# Mutating a nanobody against a Parapedobacter DUF2218 protein

The target is a DUF2218 domain-containing protein from Parapedobacter.

Target sequence: MKKSISIIQTQAASSYIGKLCRHFRHKTEATYTPTTGRAIFPFGTCEMIAKPDQLVFDITASNAEDIEKIKGVLVRHLLKFSYKEELIIEWQDDMASSTD

Starting nanobody, numbered sequentially along the chain: QVQLVETGGGLVQPGGSLRLSCTASGFTLGRFNMNWVRQAPGKGLEWLSGIPSTTGSTYYADSVKGRFTISRDNAKNTLYLQMNSLQPDDTAVYFCAKSRLVLRRGGSEIVFNIWGQGTQVTVSS

Predicted structure:
Amino acid sequence: MKKSISIIQTQAASSYIGKLCRHFRHKTEATYTPTTGRAIFPFGTCEMIAKPDQLVFDITASNAEDIEKIKGVLVRHLLKFSYKEELIIEWQDDMASSTD
Amino acid sequence: QVQLVETGGGLVQPGGSLRLSCTASGFTLGRFNMNWVRQAPGKGLEWLSGIPSTTGSTYYADSVKGRFTISRDNAKNTLYLQMNSLQPDDTAVYFCAKSRLVLRRGGSEIVFNIWGQGTQVTVSS
Repeated sequence: MKKSISIIQTQAASSYIGKLCRHFRHKTEATYTPTTGRAIFPFGTCEMIAKPDQLVFDITASNAEDIEKIKGVLVRHLLKFSYKEELIIEWQDDMASSTD
Repeated sequence: QVQLVETGGGLVQPGGSLRLSCTASGFTLGRFNMNWVRQAPGKGLEWLSGIPSTTGSTYYADSVKGRFTISRDNAKNTLYLQMNSLQPDDTAVYFCAKSRLVLRRGGSEIVFNIWGQGTQVTVSS
């Protein structure tokens, strides 16, 4: 299993999770609360966490190509919802433990 | 302290080769998208090559494709650029840089947020 995490600075994390999951539930399994979200795609899973100043994406898939596919889906839809603010997206791929 | 330090620049004759190194400290470069960028005298920045955090994929600007090869050694936390068939118009300061994505005004943009100090490459007879 491959993982990747992004921590995005925003005060609108709960709103983004809701918008994303409401959009995704039309096509796949997606659930959310005010502080969490979960979307299950055929190619992997995205867990979402809203903190006061952060939106966290934690994505999991079988391979690197599917990780990149999930990244693309999330970025494309977040772009539509974030038109009022600038978001910095940085993915940190799972390297099970960084030696030294 | 996060830092990128380039080495390996110098003077080389046309047709020659150089290998640039870029060592990261304060972060694990293999977890991020890494790039080589150059700035020729009197010109703007030119992206040359990128290697995403995932293995096996490499990308090149048309101007260097076939001549330059990007690679990395995660055990040494080091990014490389092998430059072959160098020409005078390859003369520039060469930088390594970490990239990330910025979403704004309905669009996305790749932005470089950590840069090395650069290393000078001069191709001259």

None of these binders has been made or tested; all structures and effects on binding are predictions.

## Candidate 1

In terms of binding, is the R100F/L101I variant an improvement or a regression over the starting design?

Prediction: A large regression.

In the binder's CDR3 loop, R100 rests against target I88 and E90, while L101 touches target V75 and hydrogen-bonds to I89, backbone to backbone. The variant cannot be placed reliably on the target, and neither mutation can be blamed alone. The starting design remains the incumbent.

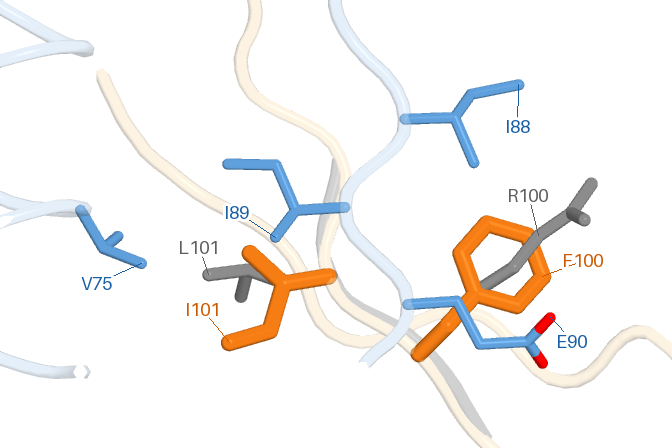
R100F and L101I, with old side chains in gray and new ones in orange, beside target V75, I88, I89 and E90 in blue. Here and below, any dashes link polar atoms that lie close in one sampled model; only those that persist from model to model count as bonds in the text.

## Candidate 2

What is the verdict on G30V with L103F: a help, a hindrance, or neither?

Prediction: A severe hindrance.

Binder G30, in CDR1, only grazes target M95. CDR3's L103 nestles against the hydrophobic target residues L78, L79 and I89 and shares a backbone hydrogen bond with L87. No dependable complex emerges for the variant. A rigid aromatic ring may fit that patch poorly, though losing glycine's flexibility could also matter.

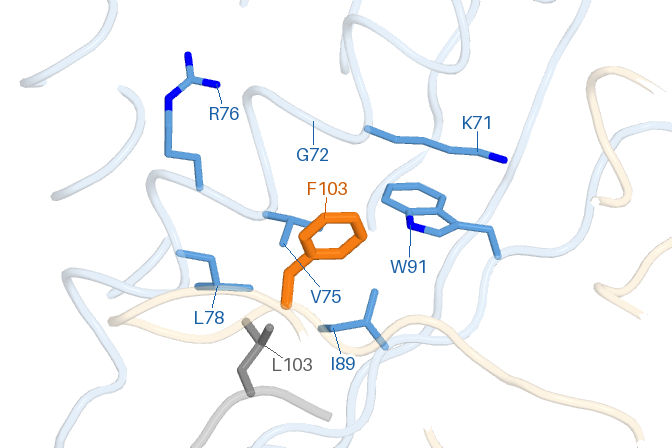
L103F overlaid on the incumbent's pose, near target V75, L78, I89 and W91.

## Candidate 3

Is the interaction with the target likely to be reinforced by V102I and R104P?

Prediction: No, likely badly undermined.

Both original CDR3 residues lie against target E86, with which R104 forms a salt bridge. The variant's binding mode is uncertain. Proline removes the positive charge and restricts the backbone, making it a plausible cause, but its effect is not separated from the isoleucine's.

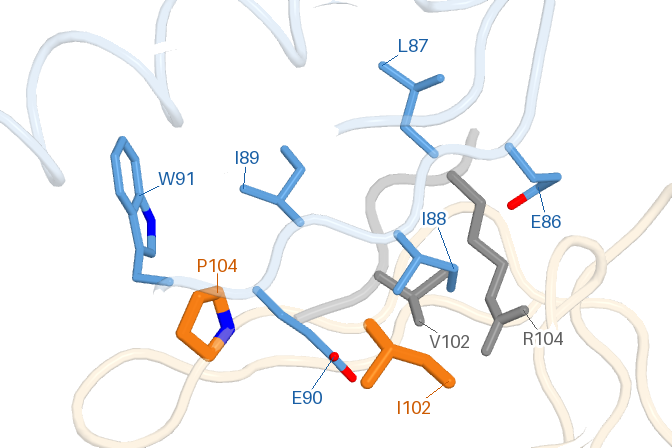
V102I and R104P alongside target residues E86 through W91.

## Candidate 4

Does the L101I/N113D variant show enhanced affinity over the incumbent?

Prediction: No, diminished.

In CDR3, I101 keeps the backbone bond to target I89 but loses leucine's contact with target V75. Binder N113 only brushes target E90, and aspartate puts a negative charge near that glutamate. Lost packing, repulsion or both could explain the decline.

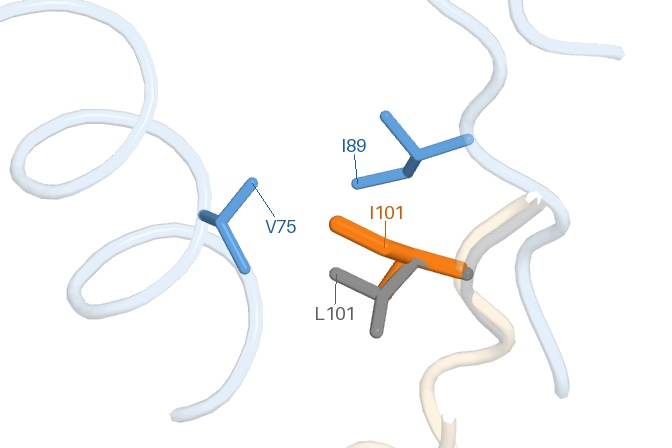
L101I with target V75 and I89.

## Candidate 5

After T54S, how well does this nanobody bind?

Prediction: Probably about as well as before.

CDR2's T54 makes only glancing contact with target A64, E68 and D93, so its methyl group seems to contribute little here. Serine gains a hydrogen bond to target E68 without a clear benefit, and the incumbent keeps threonine.

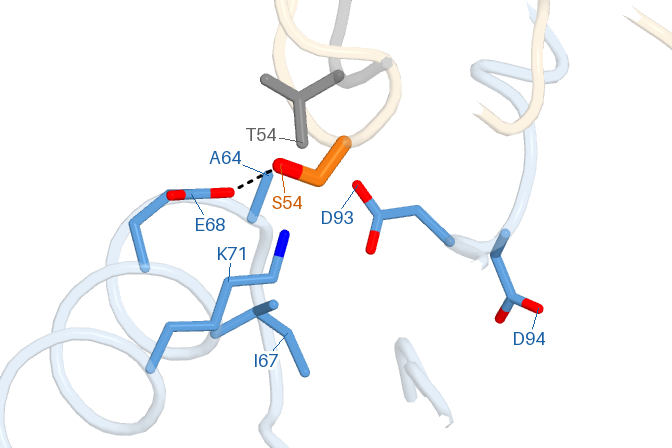
T54S near target A64, E68, K71 and D93.

## Candidate 6

Should we expect R100N with V102M to leave binding intact, or change it?

Prediction: Change it, much for the worse.

Binder R100 and V102 lie along the target stretch carrying E86, I88 and E90. With both replaced, there is no trustworthy bound arrangement, so contacts cannot reveal whether the shorter asparagine or the longer methionine is responsible.

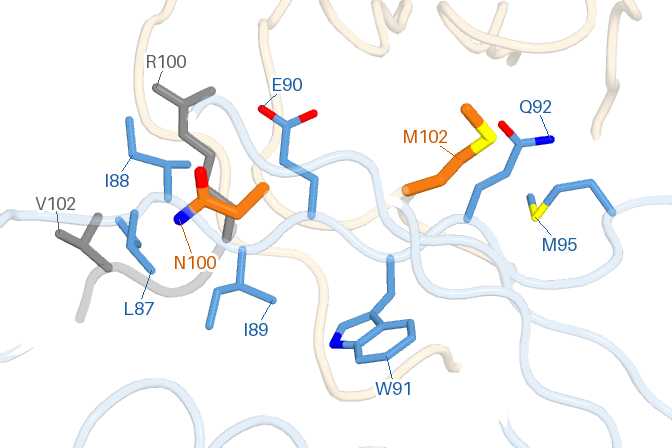
R100N and V102M beside target L87 through Q92.

## Candidate 7

For binding, is the F32W/K98T variant an improvement or a regression over the incumbent?

Prediction: A steep regression.

CDR1's F32 sits against target E90 and Q92, and CDR3's K98 forms a salt bridge with that same E90. Threonine cannot supply the charge, and tryptophan needs more room. Either could matter, but the variant's placement is too uncertain to tell.

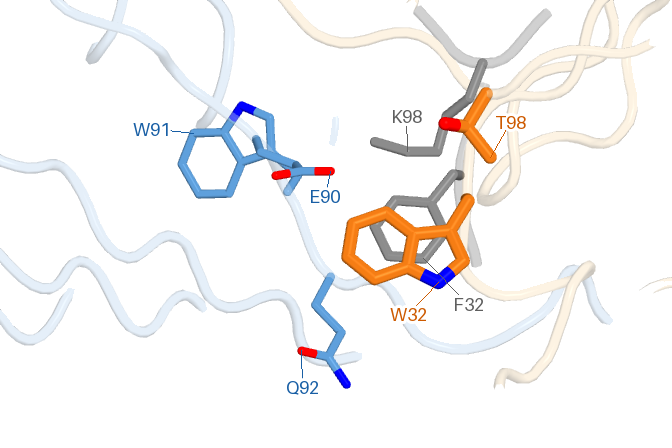
F32W and K98T with target E90, W91 and Q92.

## Candidate 8

Is R31S a help, a hindrance, or neither for binding the target?

Prediction: A help.

In CDR1, R31 leans on target Q92 and hydrogen-bonds to the backbone of D93. Serine gives up that packing but preserves the hydrogen bonding. Meanwhile, target M95 trades its contact with binder N74 for one with binder T54. The smaller side chain may let the neighbouring loops settle more favorably. R31S is carried forward in the new incumbent.

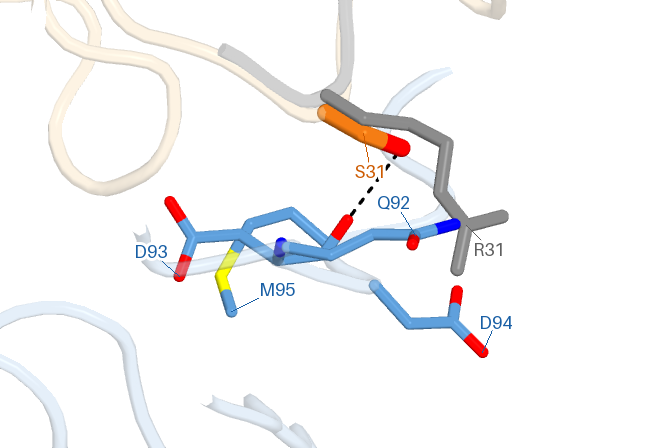
R31S beside target Q92, D93, D94 and M95.

## Candidate 9

With S31 in the binder, is the interaction likely to be reinforced by T54S?

Prediction: No, likely greatly weakened.

Binder T54 now hydrogen-bonds to target E68 and fits against E68, D93 and M95. Serine retains the E68 interactions but loses the others. The mutation that is neutral in candidate 5 becomes costly, probably because threonine's methyl group now has a surface to meet.

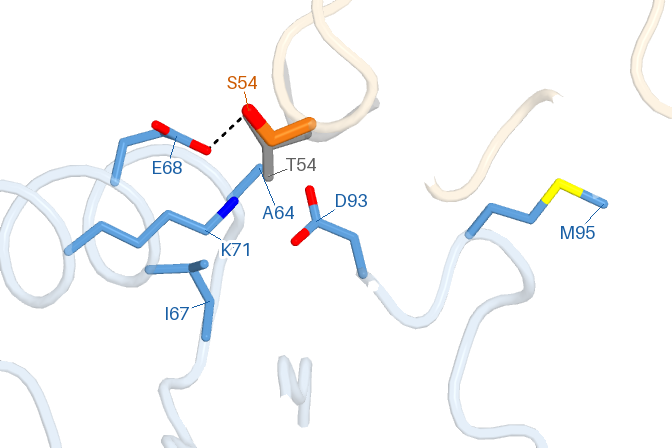
T54S among target A64, E68, D93 and M95.

## Candidate 10

Does the S53Y variant show higher affinity than the incumbent?

Prediction: No, far lower.

CDR2's S53 touches target D93 and hydrogen-bonds to it. Tyrosine contacts target D93 and M95 but makes no such bond, and binder T54 shifts its packing from D93 to target A64. Added bulk appears a poor exchange for a small, well-placed hydroxyl.

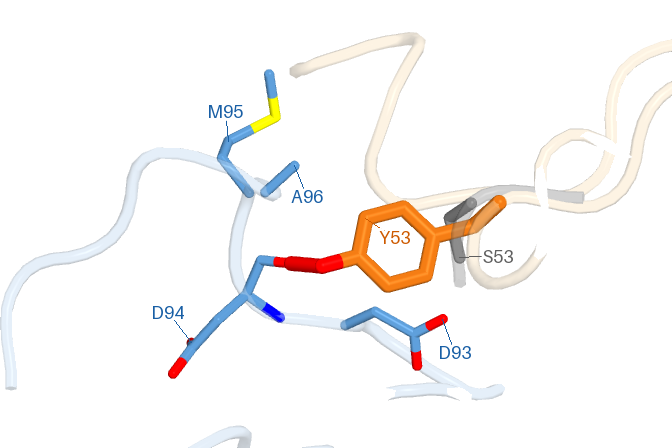
S53Y with target D93, D94, M95 and A96.

## Candidate 11

How well does the nanobody bind after R100V?

Prediction: Probably about as well as the incumbent.

Valine covers target I88 and E90, as arginine does, although binder L103 loses its packing against target L87. This suggests that position 100 contributes more through packing than through charge, despite the nearby glutamate. The incumbent keeps R100.

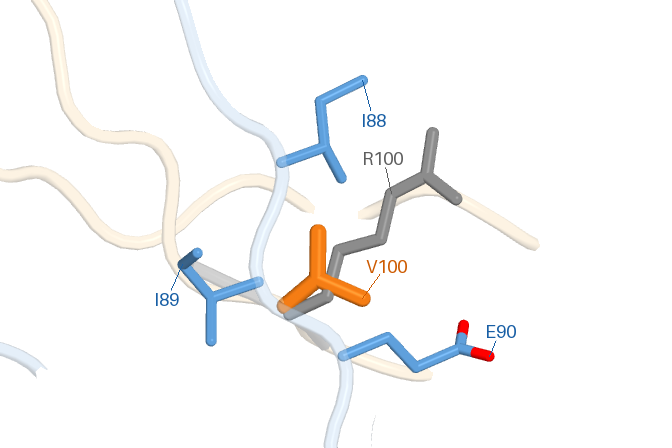
R100V next to target I88, I89 and E90.

## Candidate 12

Should we expect F32L to preserve binding, or change it?

Prediction: Change it, sharply for the worse.

The ring of binder F32 spans target E90, W91 and Q92, whereas leucine scarcely reaches W91. Binder S31 also loses a hydrogen bond to the target's D93 backbone, and binder T54 its packing against target E68. The broad, flat ring may help position both CDR1 and CDR2.

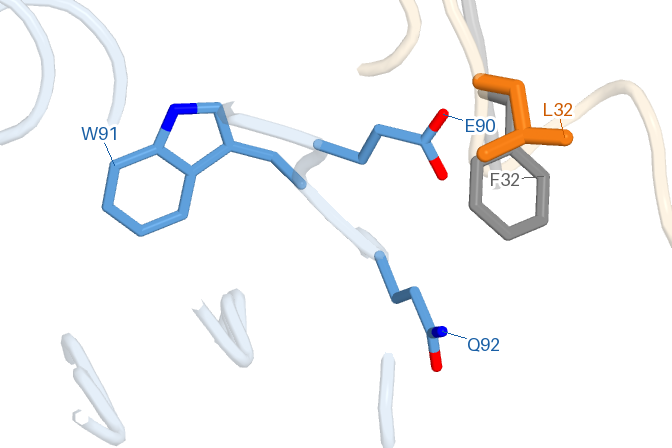
F32L beside target E90, W91 and Q92.

## Candidate 13

In binding terms, is S31T an improvement or a regression?

Prediction: A regression.

Threonine keeps the backbone-to-backbone bond with target D93 and adds packing there, but loses serine's additional hydrogen bond to that backbone. Its methyl group may steer the hydroxyl away from a useful orientation. Serine stays.

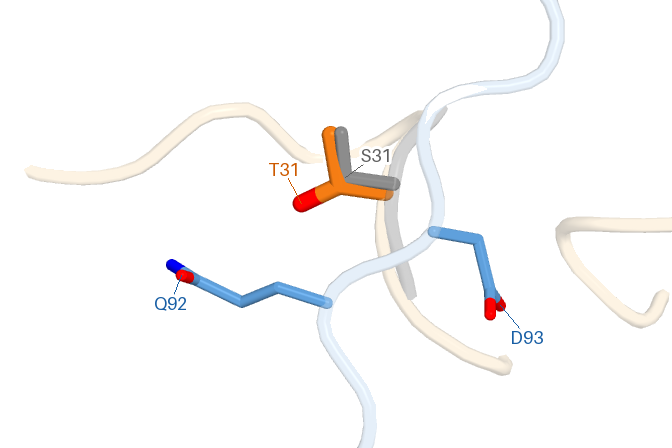
S31T with target Q92 and D93.

## Candidate 14

What is the verdict on S53K with G107Y: a help, a hindrance, or neither?

Prediction: A major hindrance.

The pair replaces the binder serine that bonds to target D93 and a CDR3 glycine that skims target L79. No convincing complex results. Lysine might seem suited to an aspartate, but its length may be a problem, as may tyrosine's bulk at 107; the effects are not separated.

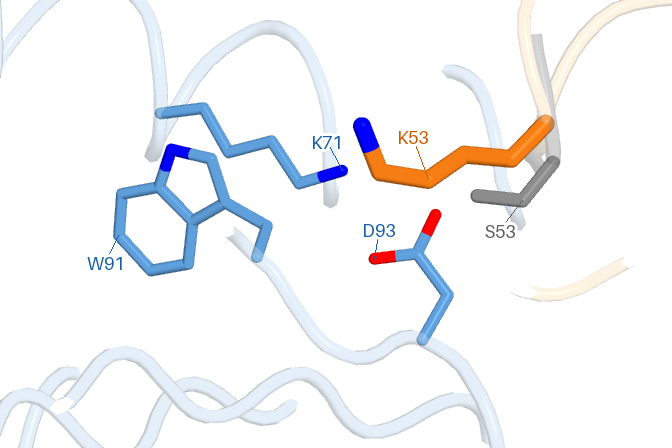
S53K near target K71, W91 and D93.

## Candidate 15

Is R100G likely to reinforce the interaction?

Prediction: No, it likely undermines it severely.

Glycine gives up arginine's packing against target I88 and E90, leaving only faint contact with I89 and E90. Binder V102 picks up target I88, apparently without compensating. Since valine is tolerated at 100, the position seems to need a side chain for packing, backbone restraint or both.

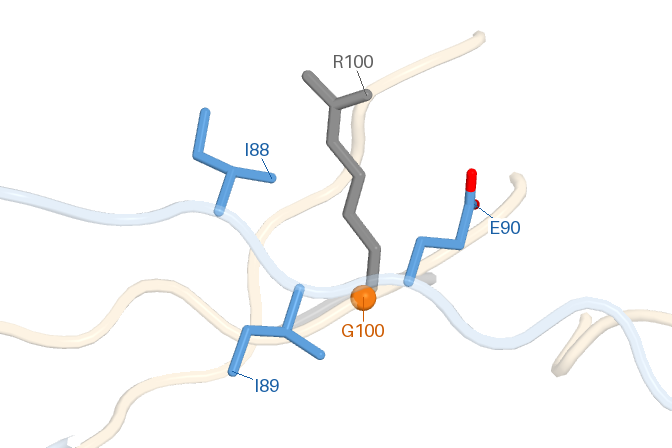
R100G with target I88, I89 and E90.

## Candidate 16

Does the R104L variant show enhanced affinity over the incumbent?

Prediction: No, greatly diminished.

Binder R104 both lies against target E86 and pairs with its charge. Leucine offers a nonpolar surface but no salt bridge, and the variant finds no reliable position on the target. This single mutation points to the charge pair as an important anchor.

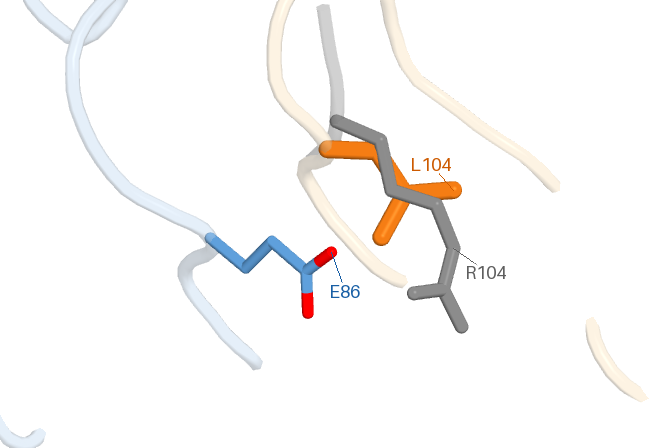
R104L beside target E86.

## Candidate 17

After P52I and S108A, how well does this nanobody bind?

Prediction: Probably better than before.

CDR2's P52 has no consistent target contact, while isoleucine lightly touches target E68. CDR3's position 108 only grazes target L79, as either serine or alanine. Binder T54 gains packing against target A64, perhaps because replacing proline lets CDR2 adjust. These small shifts do not fully explain the gain, and neither mutation is isolated. Both are carried forward.

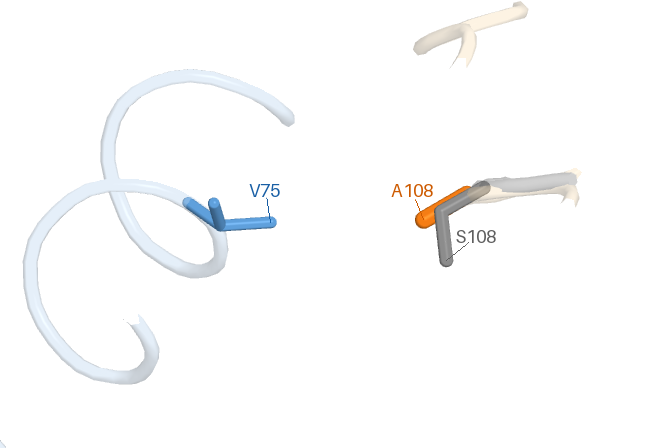
S108A with target V75.

## Candidate 18

Should we expect L101M to leave binding intact, or change it?

Prediction: Leave it intact.

Methionine retains leucine's contact with target V75 and the backbone bond to target I89. A flexible hydrophobic chain seems able to reach where the isoleucine of candidate 4, branched closer to the backbone, does not. With no clear gain, L101 stays.

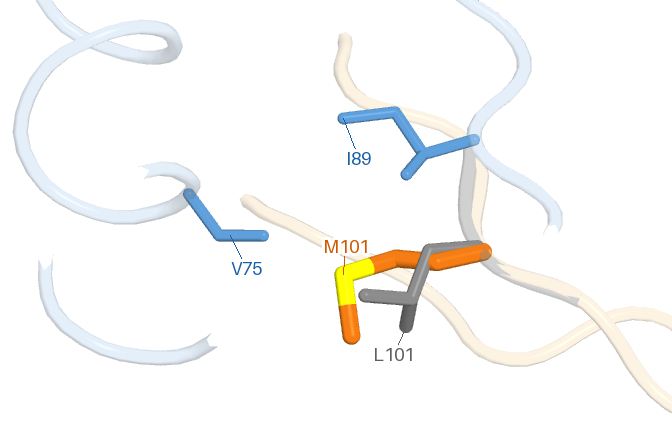
L101M next to target V75 and I89.

## Candidate 19

In terms of binding, is R104G an improvement or a regression over the incumbent?

Prediction: A large regression.

Glycine can provide neither arginine's packing nor its salt bridge with target E86, and the bound arrangement becomes uncertain. Because leucine also fares badly here, the missing charge is a likelier common cause than added flexibility.

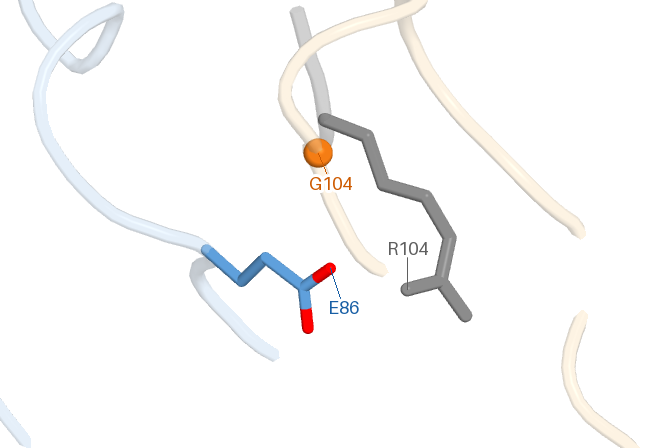
R104G overlaid on the incumbent's pose, beside target E86.

## The resulting design

The best design is candidate 17, carrying R31S, P52I and S108A. It is predicted to bind far better than the starting nanobody, and its interface is modelled with confidence.

Final sequence: QVQLVETGGGLVQPGGSLRLSCTASGFTLGSFNMNWVRQAPGKGLEWLSGIISTTGSTYYADSVKGRFTISRDNAKNTLYLQMNSLQPDDTAVYFCAKSRLVLRRGGAEIVFNIWGQGTQVTVSS

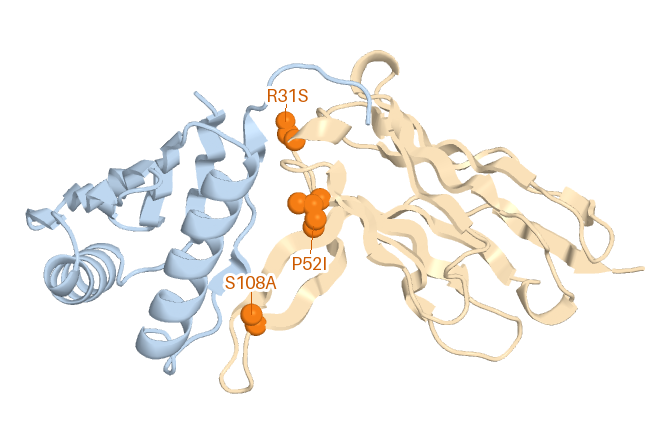
The whole final complex, with the target in pale blue, the binder in pale orange and the side chains that differ from the start as orange spheres.

## What this target wants from a binder

The predictions favor a CDR3 that pairs its backbone with target L87 and I89. Binder position 101 suits leucine or methionine reaching target V75, and L103 covers the hydrophobic patch around target L78 and L79. Position 100 accepts arginine or valine against target I88 and E90. Binder R104 should keep its salt bridge with target E86. Retaining binder L103, and K98 opposite target E90, also looks prudent, though that evidence comes from paired mutations.

In CDR1 and CDR2, the predictions favor small hydroxyl side chains around target D93: serine at 31 and 53, and threonine at 54 once it packs against the target. Phenylalanine at 32 supplies a flat surface across target E90 to Q92. Binder I52 and A108 are supported only as a pair.

The changes to avoid are glycine at 100, an uncharged residue at 104, leucine at 32, threonine at 31 and bulk at 53. A negative charge near target E90 is also suspect. A mutation that looks harmless deserves another look after the interface shifts, as the differing predictions for T54S show.